The binder covered a largely helical surface of the target, an NADPH-dependent reductive aminase-like C-terminal domain-containing protein from Actinomycetes. Leucines, valines and aromatic rings lay among small glycines and alanines there, with a few polar side chains alongside. All structures, and the effect of every change, were computed rather than measured.

Target sequence: MYGILDGFLQGTALLTAAGVDAAAFTPVASGGLATVASWLPGYARQIDEGAYAAADSTMDTHLAAIDHLVHESESLGVSTEFPRFVKALADRAIADGHGGNGYPALIEQFRKPAGDRP

Starting binder, 91 residues: GSSFSPFTDFFEPLFNDPKSILANMSMEEIKELFIEALSPFTDPDAIENFLDYIEKKAADDSDDDDDDKDKKEKFIRLARLLTVVLFQFVL

Predicted starting complex, target first:
Amino acid sequence: MYGILDGFLQGTALLTAAGVDAAAFTPVASGGLATVASWLPGYARQIDEGAYAAADSTMDTHLAAIDHLVHESESLGVSTEFPRFVKALADRAIADGHGGNGYPALIEQFRKPAGDRP
Amino acid sequence: GSSFSPFTDFFEPLFNDPKSILANMSMEEIKELFIEALSPFTDPDAIENFLDYIEKKAADDSDDDDDDKDKKEKFIRLARLLTVVLFQFVL
């Protein structure tokens, strides 16, 4: 819950800084959350199998999207702490060779904390 | 696969050079592209309603100047921001 709500609050902070009402965003946000929920069974299957071949978007593609989020946050004067945390996870996944793998490969960064890296 | 990829074929070029990609498109054409490109990630009716909302905001923020390019540019800026925010959830 808190990770999901934090993402909503970060995105809403960006939109309201640009003059968009939070209420105008919520139908789009709710639809997006429903879409992501539909991906979870496939993520779980890949995690259980230990095979993270990308079905749609690669980790490299996700990092490009995360970089846009960091850039827009800086431009609008909104905190970058959340997108930079996500960026750090993606950067480590790519450094471990997952640049061509799907997003579920990010689970390996939670399994192997940043302090264990050379 | 073999079909249009919204992120690679539309959104990355849009973030890199939005003016050159959209310069010759009407507002109606631009809205349809955003609806189509974002529809895999959320409710397309919600996208359309949001785009109508920000089109009105872009119009309200513009002078009564003769330059429709200014309204279009403000709309595109807000639609790109929606895309970035939505990708936070779905990418």
């Amino acid at each position: 819950m808190y990770g999901i709500l934090d993402g909503f609050l970060q995105g809403t902070a960006l939109l309201t800084a640009a003059g968009v009402d939070a209420a105008a965003f919520t139908p789009v946000a709710s639809g997006g959350l429903a879409t992501v929920a539909s991906w979870l069974p496939g993520y779980a299957r890949q995690i259980d199998e230990g095979a993270y071949a990308a079905a749609d978007s690669t980790m490299d593609t996700h990092l490009a999207a995360i970089d846009h989020l960091v850039h827009e946050s800086e431009s609008l004067g909104v905190s970058t702490e959340f997108p930079r945390f996500v960026k750090a996870l993606a950067d480590r996944a790519i450094a471990d060779g997952h640049g061509g793998n799907g997003y579920p490969a990010l689970i390996e960064q939670f399994r192997k904390p940043a302090g264990d890296r050379p | 696969g073999s079909s249009f990829s919204p992120f690679t074929d539309f959104f990355e070029p849009l973030f890199n050079d939005p003016k050159s990609i959209l310069a010759n498109m009407s507002m109606e054409e631009i809205k349809e592209l955003f609806i189509e490109a974002l529809s895999p990630f959320t409710d397309p009716d919600a996208i359309e309603n949001f785009l109508d909302y920000i089109e009105k905001k872009a119009a309200d923020d513009s002078d009564d100047d003769d330059d429709d390019k200014d309204k279009k540019e403000k709309f595109i800026r807000l639609a790109r921001l929606l895309t970035v925010v939505l990708f936070q959830f779905v990418l």

Each candidate was compared with the baseline, the best design up to that point. All changes were made in the binder.

## Candidate 1

Logged glutamate in place of Phe7 and tryptophan in place of Ala46. Predicted affinity worsened, and both were dropped. In the first helix, Phe7 had rested on the target's Thr61, Ala64 and Ala65; in the fourth, Ala46 had met its Pro27 and Val28. The new complex could not be modelled reliably, so a misplaced charge and crowding both remained possible causes.

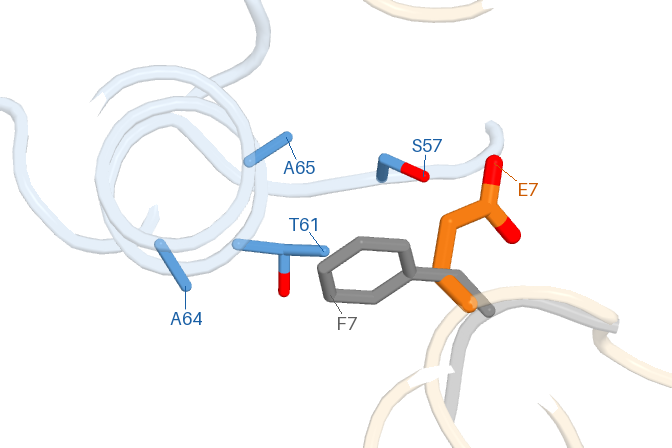
Phe7 (gray) and its glutamate replacement (orange), with the target's Thr61, Ala64 and Ala65 (blue). The close-ups each come from a single predicted structure, whose polar contacts are dashed; the text counts only contacts that most of the models share.

## Candidate 2

With leucine in place of Phe50, the target was predicted to be bound about as well as by the baseline, which stayed. This fourth-helix position lost the target's Val20 but kept Ala24, Phe25 and Val28. A smaller hydrophobic side chain apparently sufficed.

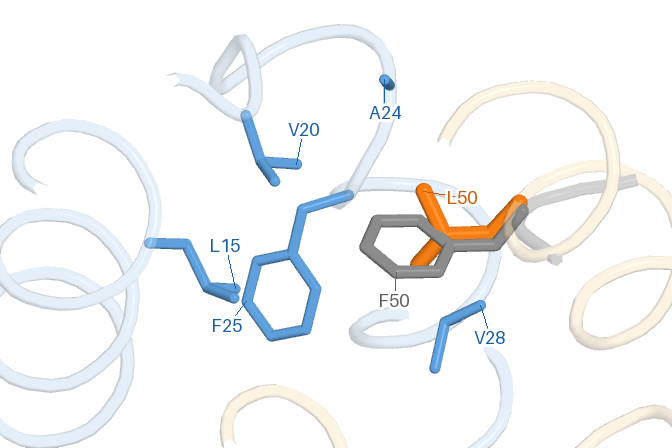
Leucine in place of Phe50, with the target's Val20, Ala24, Phe25 and Val28.

## Candidate 3

Given histidine in place of Arg80 and methionine in place of Gln88, the binder's modelled grip held, and neither was adopted. In the fifth helix, position 80 still only grazed the target's Glu72. Methionine kept glutamine's packing against the target's Gly7, Gln10, Leu69 and Phe82, but lost the hydrogen bond to the Gly7 backbone. The binder's Glu12 also lost its bond to the target's His68. Nonpolar packing may have compensated.

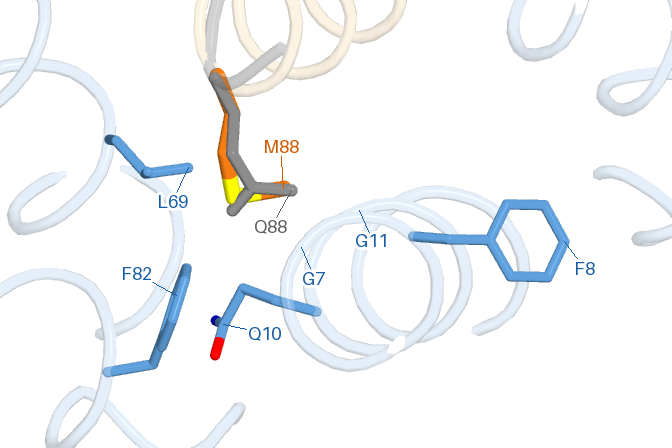
Methionine in place of Gln88, with the target's Gly7, Gln10, Leu69 and Phe82.

## Candidate 4

Tyrosine in place of Phe41 and threonine in place of Leu91 left predicted binding much as it was, and the baseline stood. In the third helix, tyrosine preserved the packing on the target's Trp39 and the backbone hydrogen bond to Thr35, as might be expected of a similar ring. At the chain's end, threonine still touched the target's His62, though without leucine's backbone hydrogen bond.

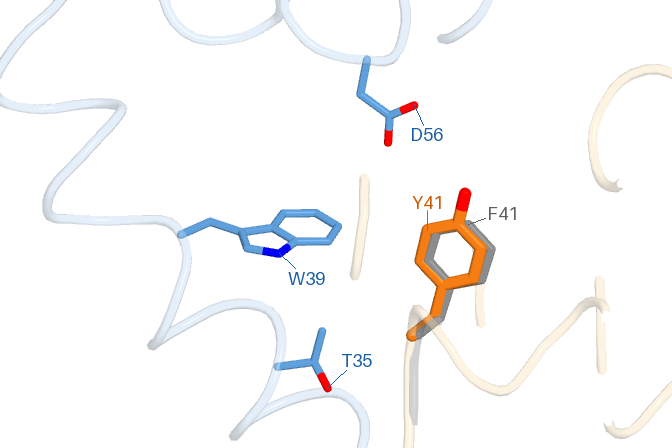
Tyrosine in place of Phe41, with the target's Thr35 and Trp39.

## Candidate 5

The binder bearing isoleucine in place of Leu81, leucine in place of Phe89 and proline in place of Leu91 was predicted to stick better, and became the baseline. Ile81 kept the target's Leu14, Leu15 and Leu76 but left Glu72. Leu89 retained only Ala29, giving up Gly7, Phe8 and Phe25. Pro91 exchanged the target's His62 for Tyr103, while the binder's Val90 gained the target's Thr35. Proline's rigid ring may have steadied the tail against the aromatic side chain, but no change could be credited alone.

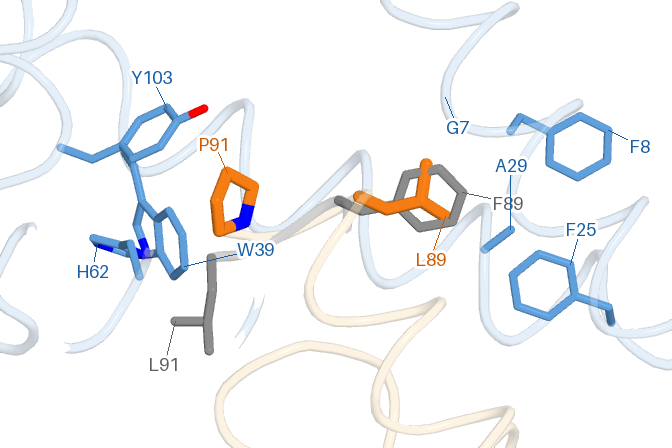
Leucine in place of Phe89 and proline in place of Leu91, with the target's Phe25, Ala29, His62 and Tyr103.

## Candidate 6

Logged alanine in place of Ser5. Predicted affinity was maintained, and serine stayed. Neither residue made lasting contact with the target from this loop, which probably explained the indifference.

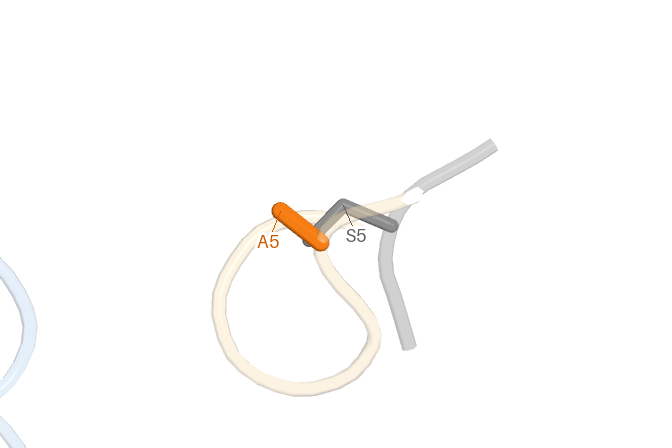
Alanine in place of Ser5, with no target residue close enough to draw.

## Candidate 7

After valine in place of Ile47 and asparagine in place of Tyr53, computed binding matched the baseline, which was retained. Position 47 only brushed the target's Val28 either way. Tyr53, also in the fourth helix, had hydrogen-bonded to the target's Asp21 and packed on Ala24; the shorter asparagine merely skimmed Ala24. The binder's Ile81 also lost the target's Leu14 and Leu76. The contacts did not explain why these losses were tolerated.

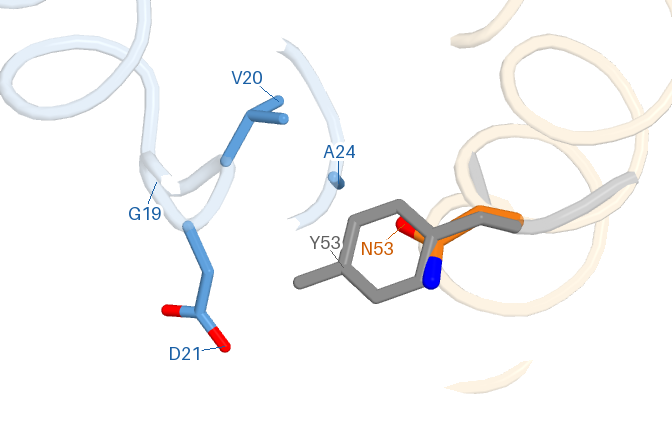
Asparagine in place of Tyr53, with the target's Asp21 and Ala24.

## Candidate 8

Given phenylalanine in place of Ala46, tyrosine in place of Phe87 and alanine in place of Pro91, the predicted hold loosened greatly, and all were discarded. No dependable bound arrangement emerged. Ala46 had sat against the target's Pro27 and Val28, Phe87 had grazed its Ala65, and Pro91 had met its Tyr103. As in candidate 1, a large ring at position 46 accompanied the failure, suggesting limited room, though it was never tested alone.

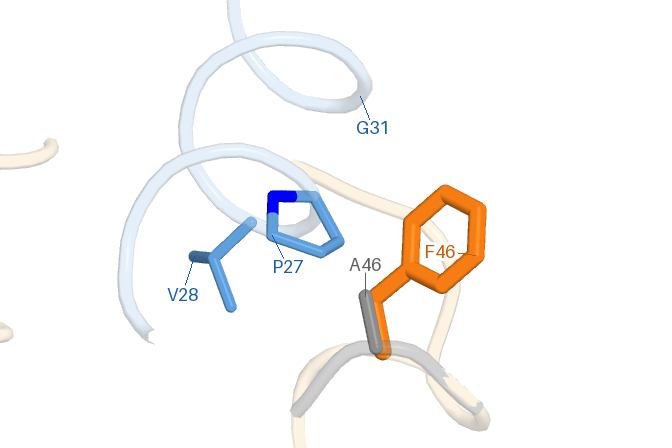
Phenylalanine in place of Ala46, with the target's Pro27, Val28 and Gly31.

## Candidate 9

Asparagine in place of Asp9 left modelled binding essentially unchanged and was not kept. This first-helix position had no steady partner on the target before or after, so its charge seemed unimportant.

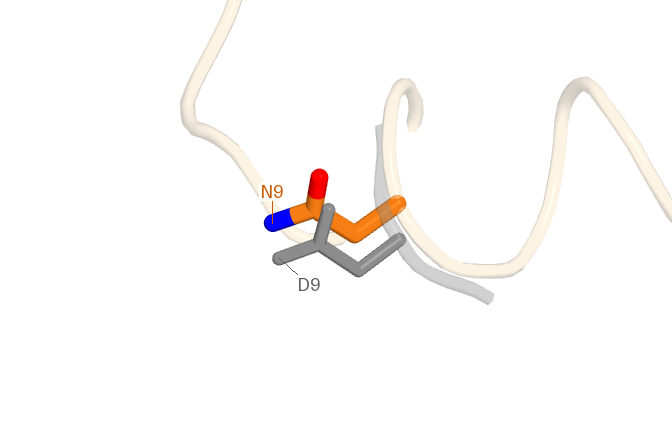
Asparagine in place of Asp9, with no target residue close enough to draw.

## Candidate 10

The binder bearing asparagine in place of Phe41 and tryptophan in place of Val85 was expected to stick less well, and was set aside. Asn41 met the target's Ala34 and hydrogen-bonded to Thr35, but abandoned Trp39. Trp85 left the target's Leu14 and Leu15, reached Ala29, and hydrogen-bonded to the Gly7 backbone, a bond the binder's Gln88 lost. Either the missing ring at position 41 or disrupted packing along the fifth helix could have outweighed the new contacts.

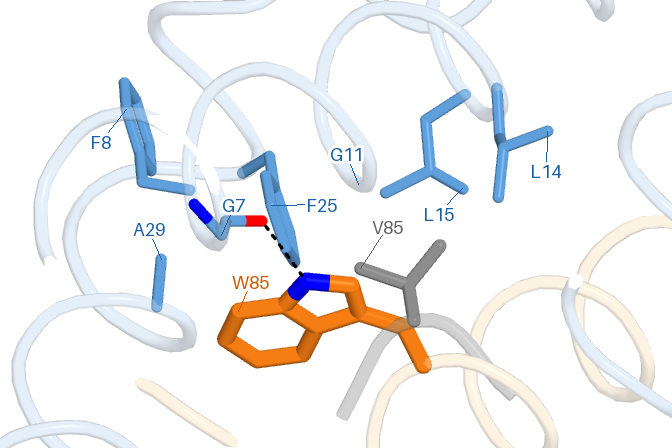
Tryptophan in place of Val85, with the target's Gly7, Gly11, Leu14, Leu15 and Phe25.

## Candidate 11

Logged leucine in place of Ile81 and phenylalanine in place of Val90. Predicted affinity worsened, and the baseline stood. Leu81 regained the target's Glu72. In the tail, Phe90 kept the target's Gly32 and Val36 but traded Thr35 and Trp39 for Leu33, and the binder's Gln88 lost its bond to the target's Gly7. The larger ring may have shifted the tail, although the two effects were not separated.

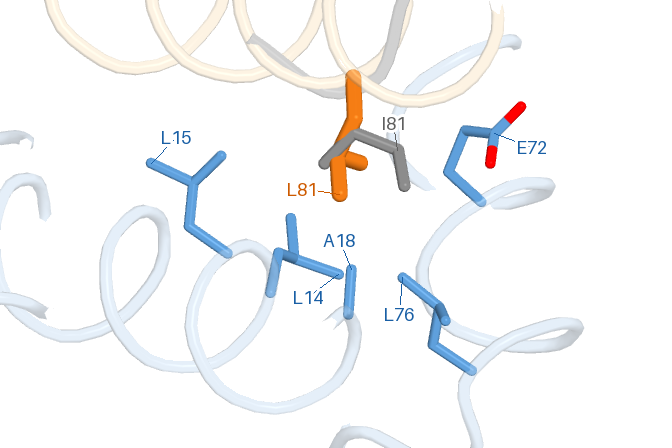
Leucine in place of Ile81, with the target's Leu14, Leu15, Glu72 and Leu76.

## Candidate 12

With lysine in place of Met25 and leucine in place of Val84, the target was predicted to be bound better, and both entered the baseline. Loop position 25 had no steady target contact either way. Leu84 kept the target's His68 and Glu72 but lost Leu69. Amid other packing shifts, the binder's Asn16 gained a hydrogen bond to the target's His68, and its Phe15 reached the target's Ala65. The longer leucine may have reseated the first helix, though a contribution from lysine was not excluded.

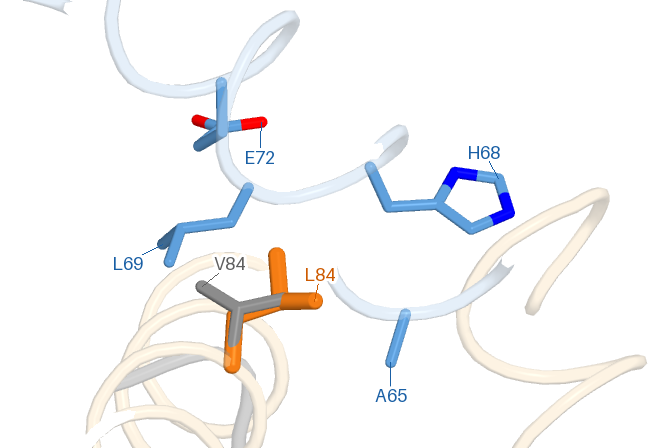
Leucine in place of Val84, with the target's His68, Leu69 and Glu72.

## Candidate 13

Given leucine in place of Phe50 on this newer baseline, the predicted hold tightened, and the change was carried forward. As in candidate 2, leucine kept the target's Ala24, Phe25 and Val28 and lost Val20. The binder's Ile81 also left the target's Leu15. These contacts did not account for the gain, but the same change had been neutral earlier, so its value appeared to depend on the surrounding sequence.

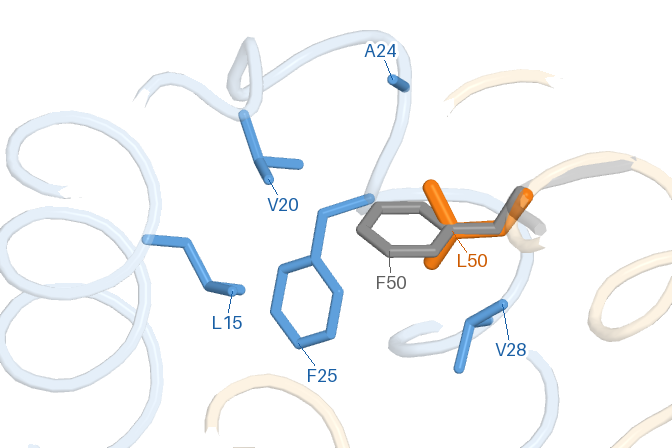
Leucine in place of Phe50, with the target's Val20, Ala24, Phe25 and Val28.

## Candidate 14

Glutamate in place of Asn16 and leucine in place of Pro91 weakened predicted binding, and neither was kept. Glu16 preserved the hydrogen bond to the target's His68. Leu91 moved from the target's Tyr103 to Trp39 and His62, while the binder's positions 88, 89 and 90 lost the target's Gly7, Phe25 and Trp39, respectively. A rearranged tail seemed the likelier cause, though the added charge could also have mattered.

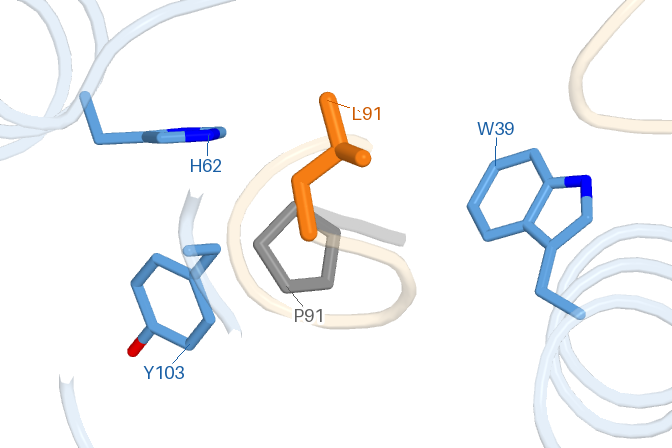
Leucine in place of Pro91, with the target's Trp39, His62 and Tyr103.

## Candidate 15

The binder bearing asparagine in place of Pro40, alanine in place of Thr42 and glutamate in place of Asp43 was predicted to stick less well, and was dropped. Position 40 still grazed the target's Thr35 and Trp39, while position 43 lost its faint touch on Gly31. Thr42, in the loop after the third helix, had hydrogen-bonded to the backbone of the target's Val28 and Gly32. Alanine, lacking a hydroxyl, kept only the packing, and the binder's Ala46 lost the target's Pro27 and Val28. Loss of this polar anchor was a plausible, unisolated cause.

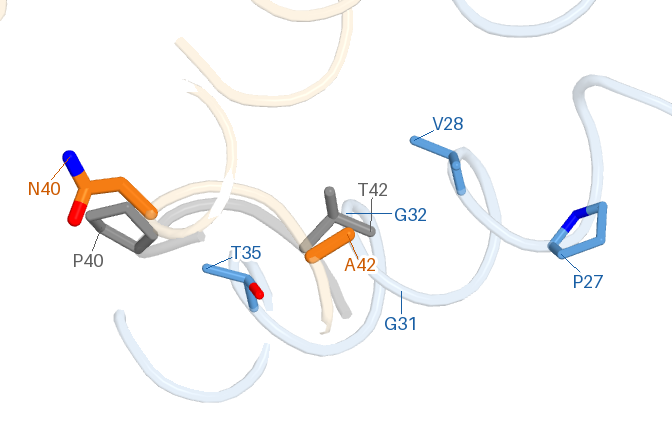
Alanine in place of Thr42 and asparagine in place of Pro40, with the target's Val28, Gly31, Gly32 and Thr35.

## Candidate 16

Logged tyrosine in place of Glu12 and tryptophan in place of Gln88. Predicted affinity improved, and the pair joined the baseline. Glu12 had only brushed the target's Thr61, and tyrosine found no steady partner. Trp88 lost glutamine's hydrogen bond to the target's Gln10 but packed against it, kept Leu69, Phe82 and the Gly7 backbone bond, and reached Pro83 and Val86. Its indole offered both a hydrogen-bond donor and a broad nonpolar face, making it the likelier contributor.

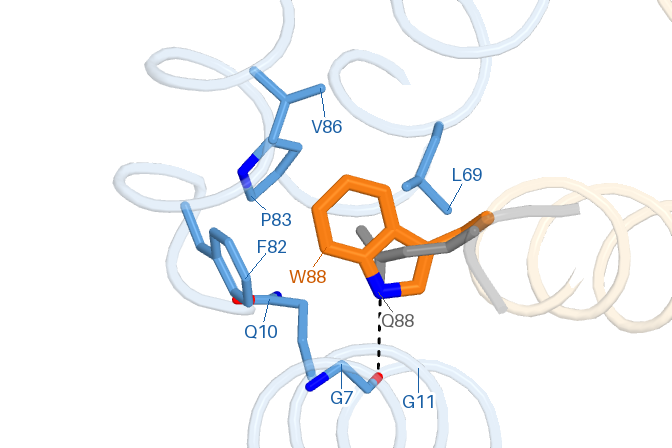
Tryptophan in place of Gln88, with the target's Gly7, Leu69, Phe82, Pro83 and Val86.

## Candidate 17

With alanine in place of Ser5 and alanine in place of Ser39, the target was predicted to be bound about equally well, and the baseline stayed. Neither position, in the opening loop or the third helix, contacted the target steadily before or after. The binder's Phe15 regained the target's Ala65 without evident benefit.

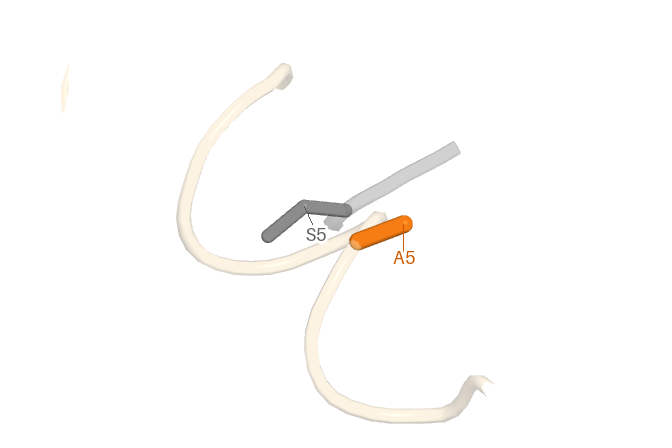
Alanine in place of Ser5, with no target residue close enough to draw.

## What the predictions favored

Candidate 16 was the best overall, with a confidently modelled interface and far better predicted binding than the start. It carried Tyr12, Lys25, Leu50, Ile81, Leu84, Trp88, Leu89 and Pro91.

Final binder: GSSFSPFTDFFYPLFNDPKSILANKSMEEIKELFIEALSPFTDPDAIENLLDYIEKKAADDSDDDDDDKDKKEKFIRLARILTLVLFWLVP

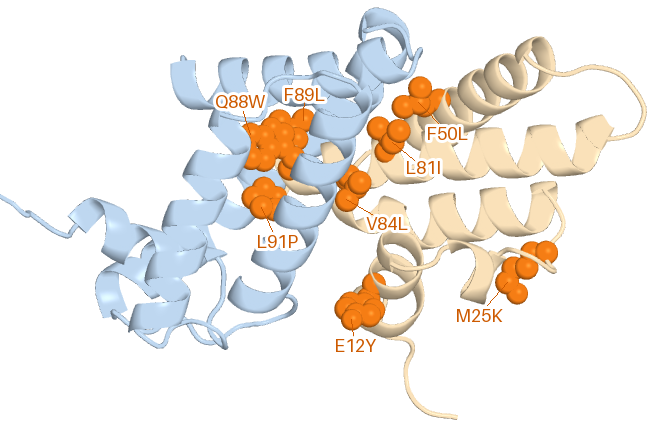
The final complex, with the target in pale blue, the binder in pale orange and side chains that differ from the start as orange spheres.

The predictions favored a hydrophobic fifth helix. Medium aliphatic side chains at binder positions 81, 82, 85 and 89 covered the target's surface around Leu14, Leu15 and Phe25, and Leu84 lay against its His68 and Glu72. Position 88 suited a large ring able to hydrogen-bond to the target's Gly7 backbone. The tail did best with compact Val90 and with Pro91 against the target's Tyr103.

Around this core, the models favored an aromatic residue at binder position 41 by the target's Trp39, a hydroxyl at 42 for the target's exposed backbone, a small residue at 46, leucine at 50 and a hydrogen-bonding partner at 16 for the target's His68. Binder positions 5, 9 and 39 tolerated the changes tried.

The predictions argued against bulky rings at binder positions 46, 85 and 90, a charge at 7, removing the ring at 41 or the hydroxyl at 42, and giving up Pro91. Each of these warnings came from changes made in combination, so each remained an inference.